Nanobody design against a GIY-YIG domain-containing protein

The target is a GIY-YIG domain-containing protein from Pseudomonadota, or possibly one domain of it.

Target sequence: MANEDRIIAVYMMANRKQGALYTGVTSHLVQRVWQHREGIFGGFTQKYGCKTLVWYELHDEISTAIAREKSLKSYRRKNKINLITERNPDWKDLWFEITG

Starting nanobody (VHH): QVQLVETGGGLVQAGGSLRLSCAASGRTSSRYLMAWFRQAPGTEREFVALITSKGNTFYADSVKGRFVISRDNDKNMAYLQMNSLKSEDTAIYYCGARDLYSSGSFLRAEGYSYWGQGTQVTVSS

Modelled complex:
């Protein structure tokens, strides 16, 4: 019941290849990324147009995801870019990986 | 290094229920994500449901409310309880597994590293 339709993840949104980066955490990845894409989540991603999901990492528990998000937010920009590029060298929009 | 075996398929009348089982063995991991896919003739494998080791689930819209995925980590088993079966649920059902942290889509077959042989589910009118 409480665990249904939950995809817990840490994720990064960008406005372009090697552009502005937003790091977030969520228990409902599909819904949250959709909100960023539609510009209705607000904040940084709305202000800078970060509508492309460029990286994500699934987690089993929200507590581990929150800890990972905190760690990633302390990364230097270069290290965030390296993390994204390792898994997604073309910085493709990964929306279709999480929606089918 | 991980082997998956599905059981529980068969013939069932529309409106009926069936429970599929998937036994995992080998180098299993507590962080493996397990999923059910299905394939009807002439189609690609279609996502049905997934479950994480902590019990978080996600369902395809076509089965939401009718199917329930569950798992027993101590027995390395995953289950798919299929209720209110329809003729369009007829397919070979496959159990798949992937590392939780793997890249690639968890809603597409290409994102999964290990597969069972499949079990046939046939829903008659």
């Amino acid at each position: 019941m409480a665990n249904e339709d939950r995809i817990i993840a840490v994720y990064m949104m960008a406005n372009r290849k090697q552009g502005a980066l937003y790091t977030g955490v969520t228990s409902h990845l599909v819904q949250r990324v959709w909100q960023h894409r539609e510009g209705i989540f607000g904040g940084f991603t709305q202000k800078y147009g970060c509508k492309t999901l460029v990286w994500y990492e699934l987690h089993d528990e929200i507590s581990t995801a929150i800890a990972r998000e905190k760690s990633l937010k302390s990364y230097r920009r270069k290290n965030k870019i390296n993390l994204i590029t390792e898994r997604n060298p073309d910085w493709k929009d990964l929306w279709f990986e999480i929606t089918g | 290094q991980v082997q998956l075996v599905e059981t529980g398929g068969g013939l069932v009348q529309a409106g009926g229920s069936l429970r599929l089982s998937c036994a995992a063995s080998g180098r299993t991991s507590s962080r493996y994500l397990m999923a059910w896919f299905r394939q009807a003739p002439g189609t690609e494998r279609e996502f049905v449901a997934l479950i994480t080791s902590k019990g978080n689930t996600f369902y395809a819209d076509s089965v939401k409310g009718r199917f329930v995925i569950s798992r027993d980590n101590d027995k390395n088993m995953a289950y798919l309880q299929m209720n209110s079966l329809k003729s369009e649920d007829t397919a070979i059902y496959y159990c798949g597994a992937r590392d939780l942290y793997s890249s690639g889509s968890f809603l597409r077959a290409e994102g999964y590293s290990y597969w069972g042989q499949g079990t046939q589910v046939t829903v008659s009118s």

The site takes in target residues E4 to I8, strand residues Y56, L58 and H59, loop residues D60 and E61, helical R87, and the C-terminal stretch F96 to G100. Numbering is sequential along each chain, with no antibody scheme applied. All structures and outcomes here are computed, and no affinity has been measured. Each mutant is made from, and compared with, the best design so far, called the incumbent.

The first mutant is Y101H in CDR3. The tyrosine lies against target L58 and H59, and its backbone hydrogen-bonds to target R87. The swap is predicted to be tolerated, and the incumbent stays. Histidine keeps the R87 bond and trades the packing for a hydrogen bond to the target's L58 backbone, apparently an even exchange.

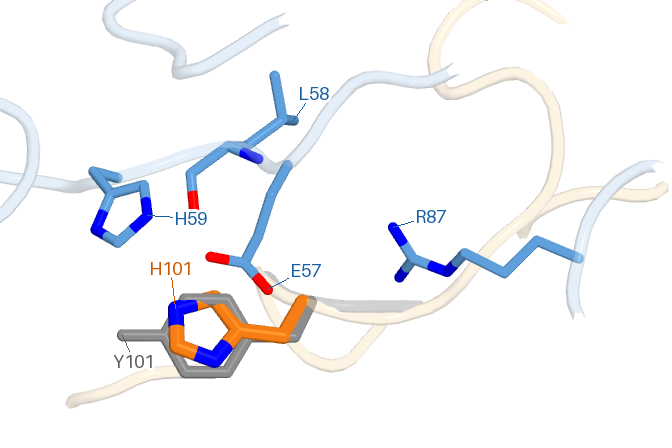
Y101H with target E57, L58, H59 and R87, showing the old side chain in gray, the new one in orange and target residues in blue. Throughout, dashed lines are the polar contacts of just the one model drawn; the description keeps to bonds found in a majority of the models.

G55I replaces a CDR2 glycine that only grazes target N3. It is predicted to be severely damaging, and the complex cannot be modelled reliably. So light a contact does not explain this, but the loop may need a backbone conformation that a β-branched residue resists.

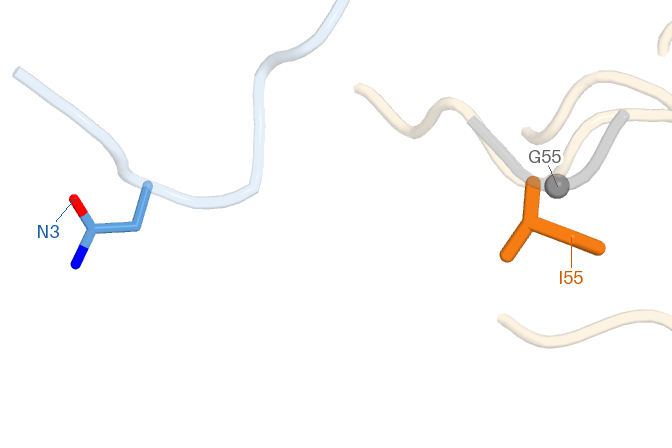
G55I beside target N3.

In CDR3, S103D alters a serine resting against target R87. The mutant ranks about level and is not kept. Aspartate forms a salt bridge with R87 and CDR2 gains hydrogen bonds to target D60, but binder G104 loses its backbone bond to target Y56. Gains and losses may simply cancel.

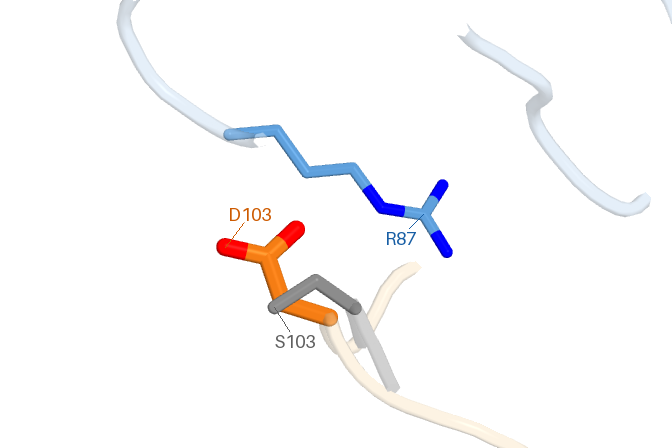
S103D beside target R87.

N56L changes a CDR2 asparagine that lies along target R6 and hydrogen-bonds to both R6 and the target's D60 backbone. Predicted binding is far weaker, with no dependable placement of the nanobody. Leucine is similar in size but cannot make side-chain hydrogen bonds, which probably leaves those polar partners unsatisfied.

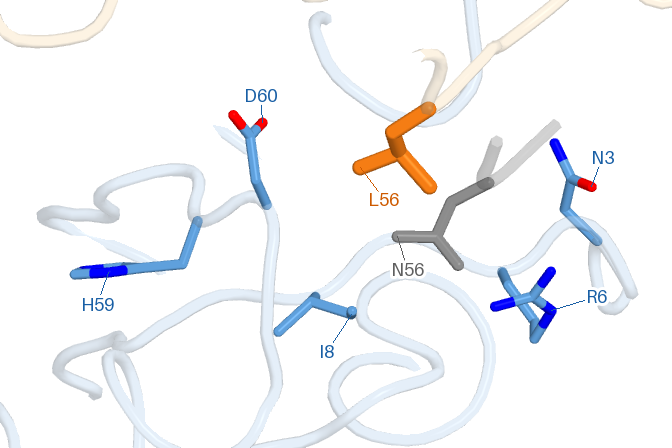
N56L among target N3, R6, I8, H59 and D60.

N56Q/L107Y lengthens that same link between target R6 and D60, and puts a ring in place of the CDR3 leucine touching target I98, T99 and G100. The pair ranks far lower and yields no trustworthy model. Glutamine may overreach, or tyrosine may crowd the target's C-terminus; the two effects cannot be separated.

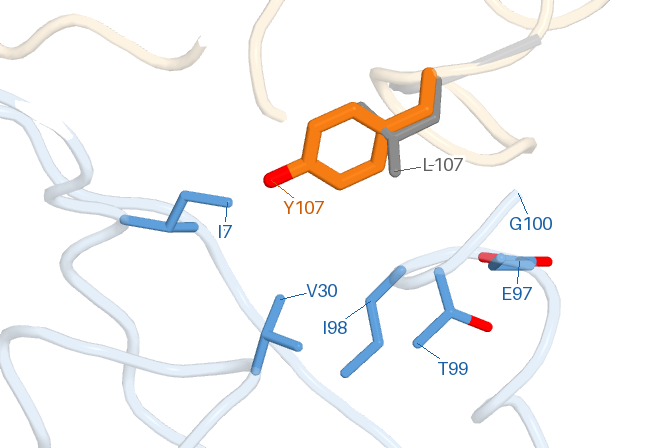
L107Y laid onto the earlier design's pose, with target I7, V30 and E97 to G100.

G104R/S105T changes neighbors in CDR3. The glycine's backbone bonds to target Y56, while the serine touches target E97 and hydrogen-bonds to its backbone. This mutant is predicted to bind worse. Arginine keeps the Y56 bond but brings positive charge near target R87, and threonine touches E97 without bonding to it. Binder Y101 also loses its R87 bond, and binder L107 its contact with target G100. Repulsion and lost hydrogen bonds are both plausible causes.

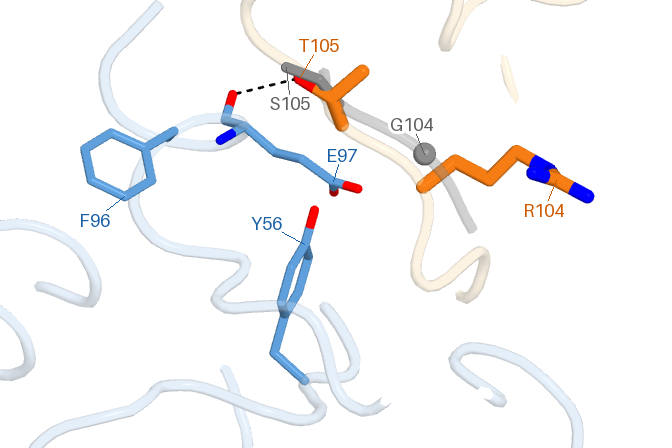
G104R/S105T with target Y56, F96 and E97.

N56S shortens the asparagine that bonds to target R6 and D60. The swap is predicted to destabilize the complex. Serine still touches R6 but makes neither hydrogen bond, and binder T57 loses its backbone pairing with target D5. Serine seems small enough to fit, yet too short to link the two sides.

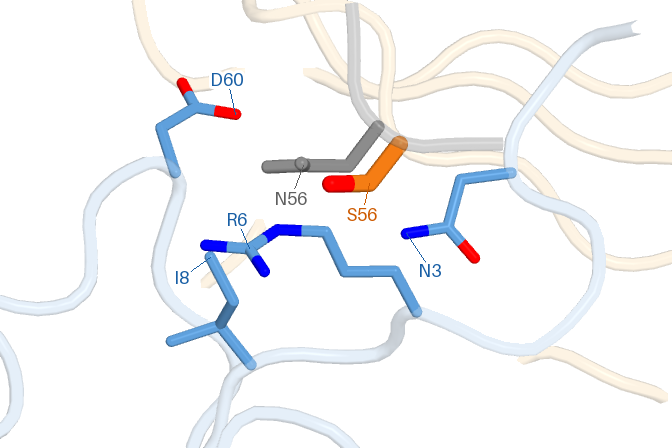
N56S with target N3, R6, I8 and D60.

Y32D/F58L combines a CDR1 position that has no lasting target contact with a CDR2 phenylalanine set against target D5, I7 and V30. The pair is predicted to be advantageous and becomes the incumbent. Binder D32 also stays off the target, while the new leucine keeps D5 and I7 but leaves V30. Binder K54 and N56 gain hydrogen bonds to target D60, and binder Y101 reaches target E57. In exchange, binder N56 stops packing against target R6, and binder T57 loses backbone pairing with target N3 and D5. A smaller residue at 58 may let CDR2 settle toward D60, though neither swap is tested alone.

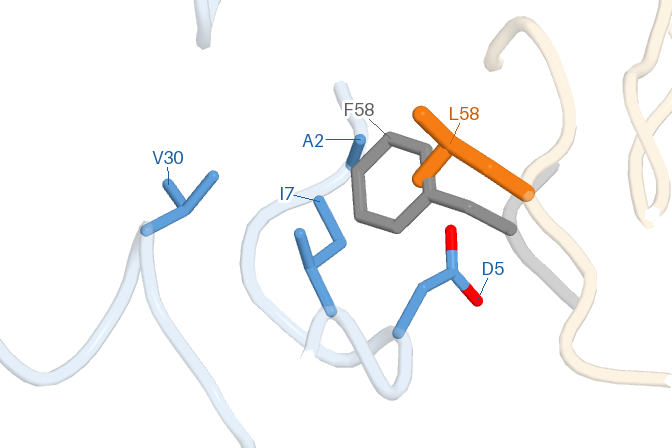
F58L with target A2, D5, I7 and V30.

N56H is made on this new incumbent, where the asparagine bonds to target R6 and to both the side chain and backbone of target D60. The mutant ranks much lower, and its binding mode is unresolved. Histidine is polar, but its bulkier ring probably cannot reproduce the amide's geometry. Together with leucine and serine, this suggests that both shape and hydrogen bonding matter here.

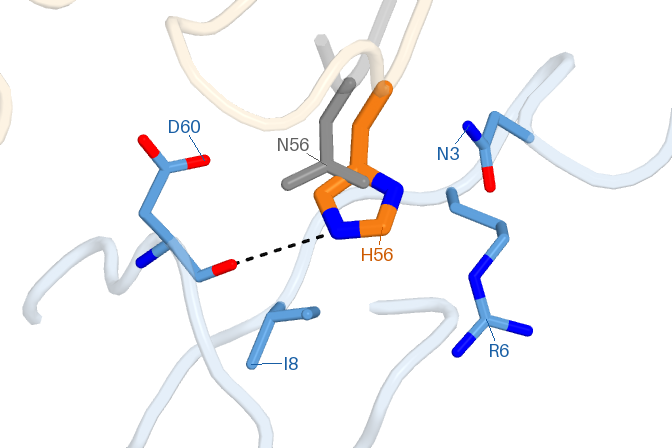
N56H among target N3, R6, I8 and D60.

K54V removes a CDR2 lysine that lies across target D60 and E61, with a backbone bond to the former and a salt bridge to the latter. It is predicted to bind much worse, and no convincing complex emerges. Valine has neither the reach nor the charge to pair with E61, and its branching may also strain the loop.

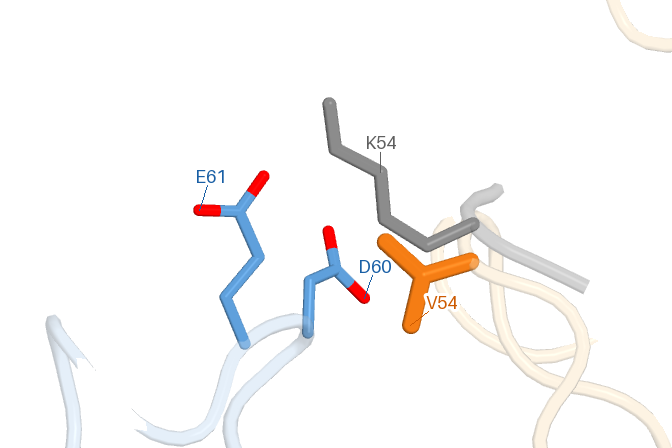
K54V beside target D60 and E61.

L58K/G104K introduces lysine at the binder leucine touching target D5 and I7, and at the glycine that now only brushes target Y56 and E97. Predicted binding weakens sharply. K58 forms a salt bridge with D5 and still touches I7, and the K104 backbone bonds to Y56, but binder Y101 loses its bond to target R87. That bond also disappears with G104R/S105T, hinting that a long cation at 104 disturbs CDR3. Charge beside the hydrophobic I7 could be costly too, so the cause remains open.

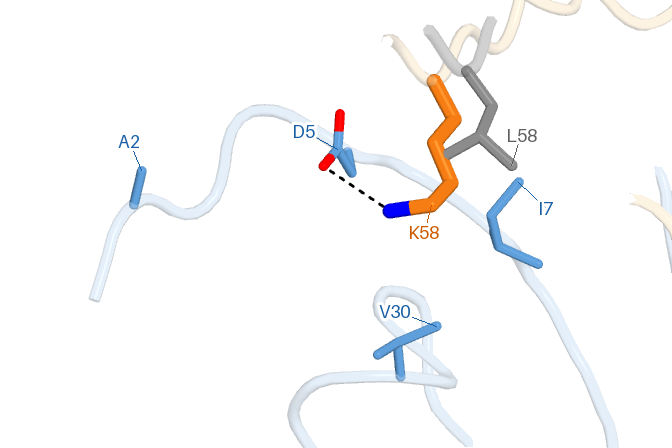
L58K with target A2, D5, I7 and V30.

T52R swaps out a CDR2 threonine that hydrogen-bonds to target D60. It is predicted to destabilize the complex greatly, leaving no credible pose. Although arginine complements the charge of D60, it is probably too long for a spot where threonine already reaches.

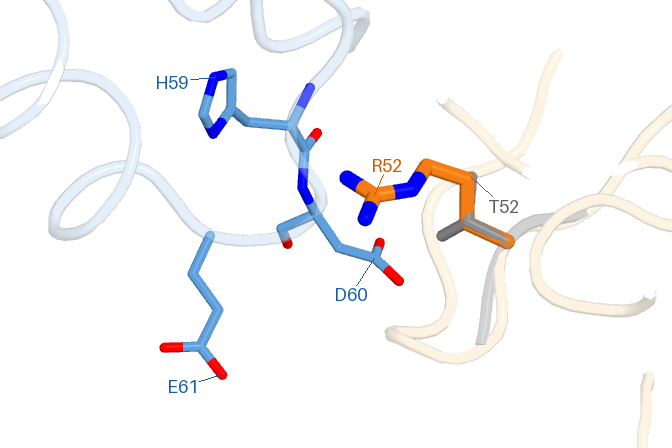
T52R laid onto the earlier design's pose, with target H59, D60 and E61.

L107V trims the CDR3 leucine that meets target I98, T99 and G100. The mutant is predicted to bind better and takes over as the incumbent. Valine keeps I98 and T99 and gives up G100. In CDR2, binder N56 regains its packing against target R6, and binder T57 gains a backbone pairing with R6. Meanwhile binder Y101 leaves target E57, and binder F106 leaves target I7. The shorter hydrophobic side chain may allow the whole nanobody to seat more comfortably.

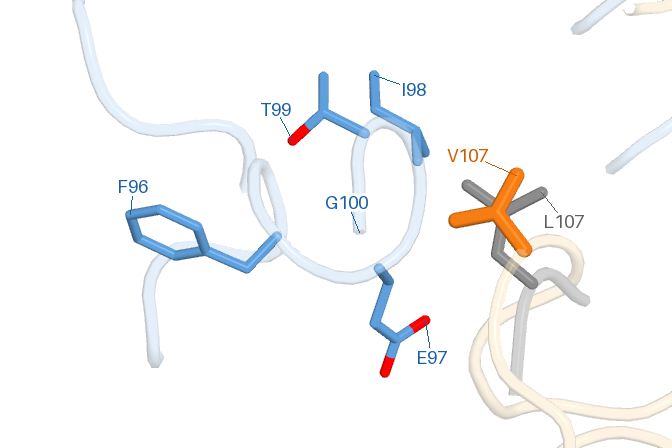
L107V against target F96 to G100.

L100S changes the CDR3 leucine lying over target L58, H59 and D60. The swap is predicted to be highly damaging, and the nanobody can no longer be placed with confidence. A small polar serine likely leaves a gap where leucine covers the target's strand.

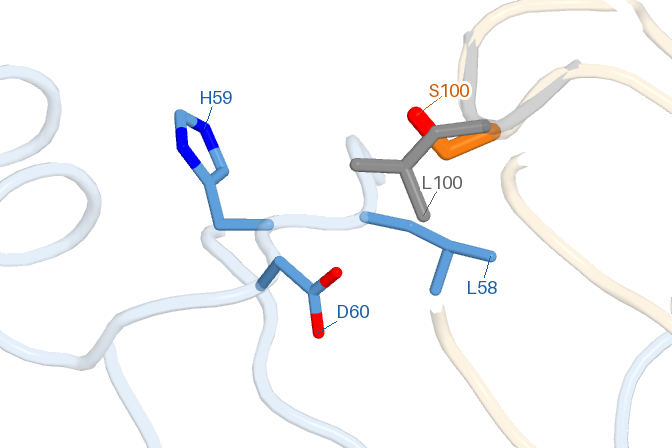
L100S laid onto the earlier design's pose, with target L58, H59 and D60.

S103P/E110D alters two CDR3 residues that make no persistent target contact in the incumbent. Predicted binding is essentially unchanged, and the pair is not carried forward. Neither new residue engages the target, and the loop appears to accommodate proline.

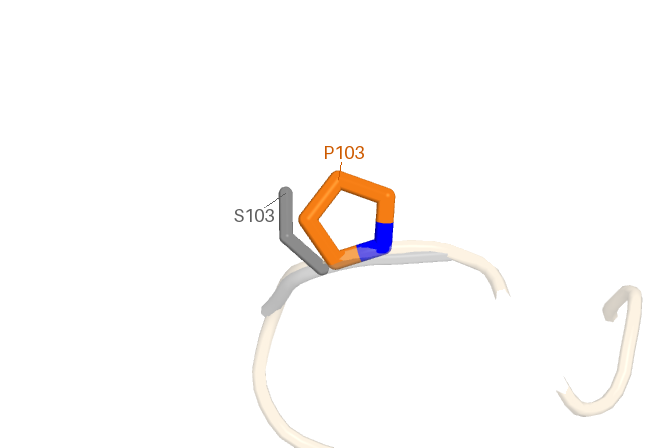
S103P, with no target residue close enough to draw.

E110D alone shortens that noncontacting glutamate while keeping its charge. It ranks about the same, so the incumbent stands. Aspartate stays clear of the target as well, and the result suggests that neither swap in the previous pair hides a large effect.

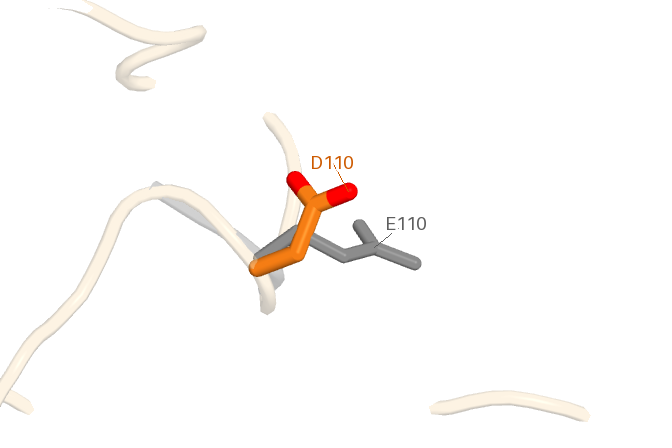
E110D, with no target residue close enough to draw.

The best design overall carries Y32D/F58L/L107V. It ranks far higher than the starting nanobody, and its interface is predicted with confidence.

Final sequence: QVQLVETGGGLVQAGGSLRLSCAASGRTSSRDLMAWFRQAPGTEREFVALITSKGNTLYADSVKGRFVISRDNDKNMAYLQMNSLKSEDTAIYYCGARDLYSSGSFVRAEGYSYWGQGTQVTVSS

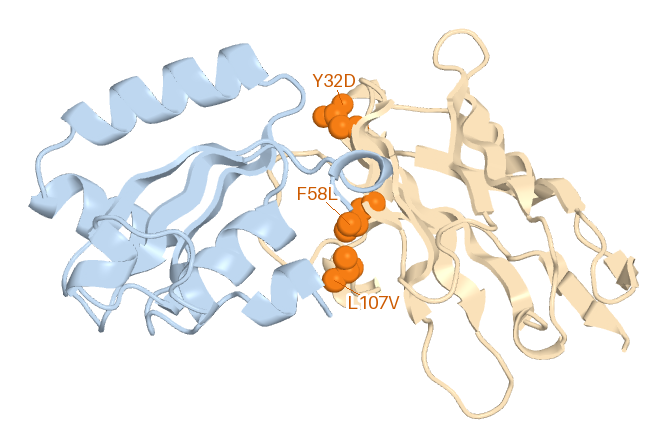
The final complex, with the target in pale blue, the binder in pale orange and side chains that differ from the start as orange spheres.

Against this target, the predictions favor a closely fitted polar CDR2 around target R6, D60 and E61. In the binder, that means a short hydrogen-bonding threonine at 52, lysine at 54 for E61, glycine at 55, and asparagine at 56 linking R6 to D60. Binder S53, T57, Y59 and K64 add polar contacts with target D60 and E4 to R6, though none is varied here.

They also favor hydrophobic side chains of moderate size: binder L100 over target L58 and H59, V107 against target I98 and T99, and leucine at 58 beside target I7, the last supported only together with Y32D. The untested binder F106 covers target Y56, L58 and I98. Binder G104 and S105, which bond to target Y56 and E97, are safest retained, while 101, 103 and 110 tolerate the swaps tried.

The changes to avoid are bulk at binder positions 52 and 55, loss of K54, N56 or L100, and probably a long cation at 104 or a large ring at 107. An added salt bridge is no guarantee of stronger predicted binding, since neither the one to target R87 nor the one to target D5 comes with a higher rank.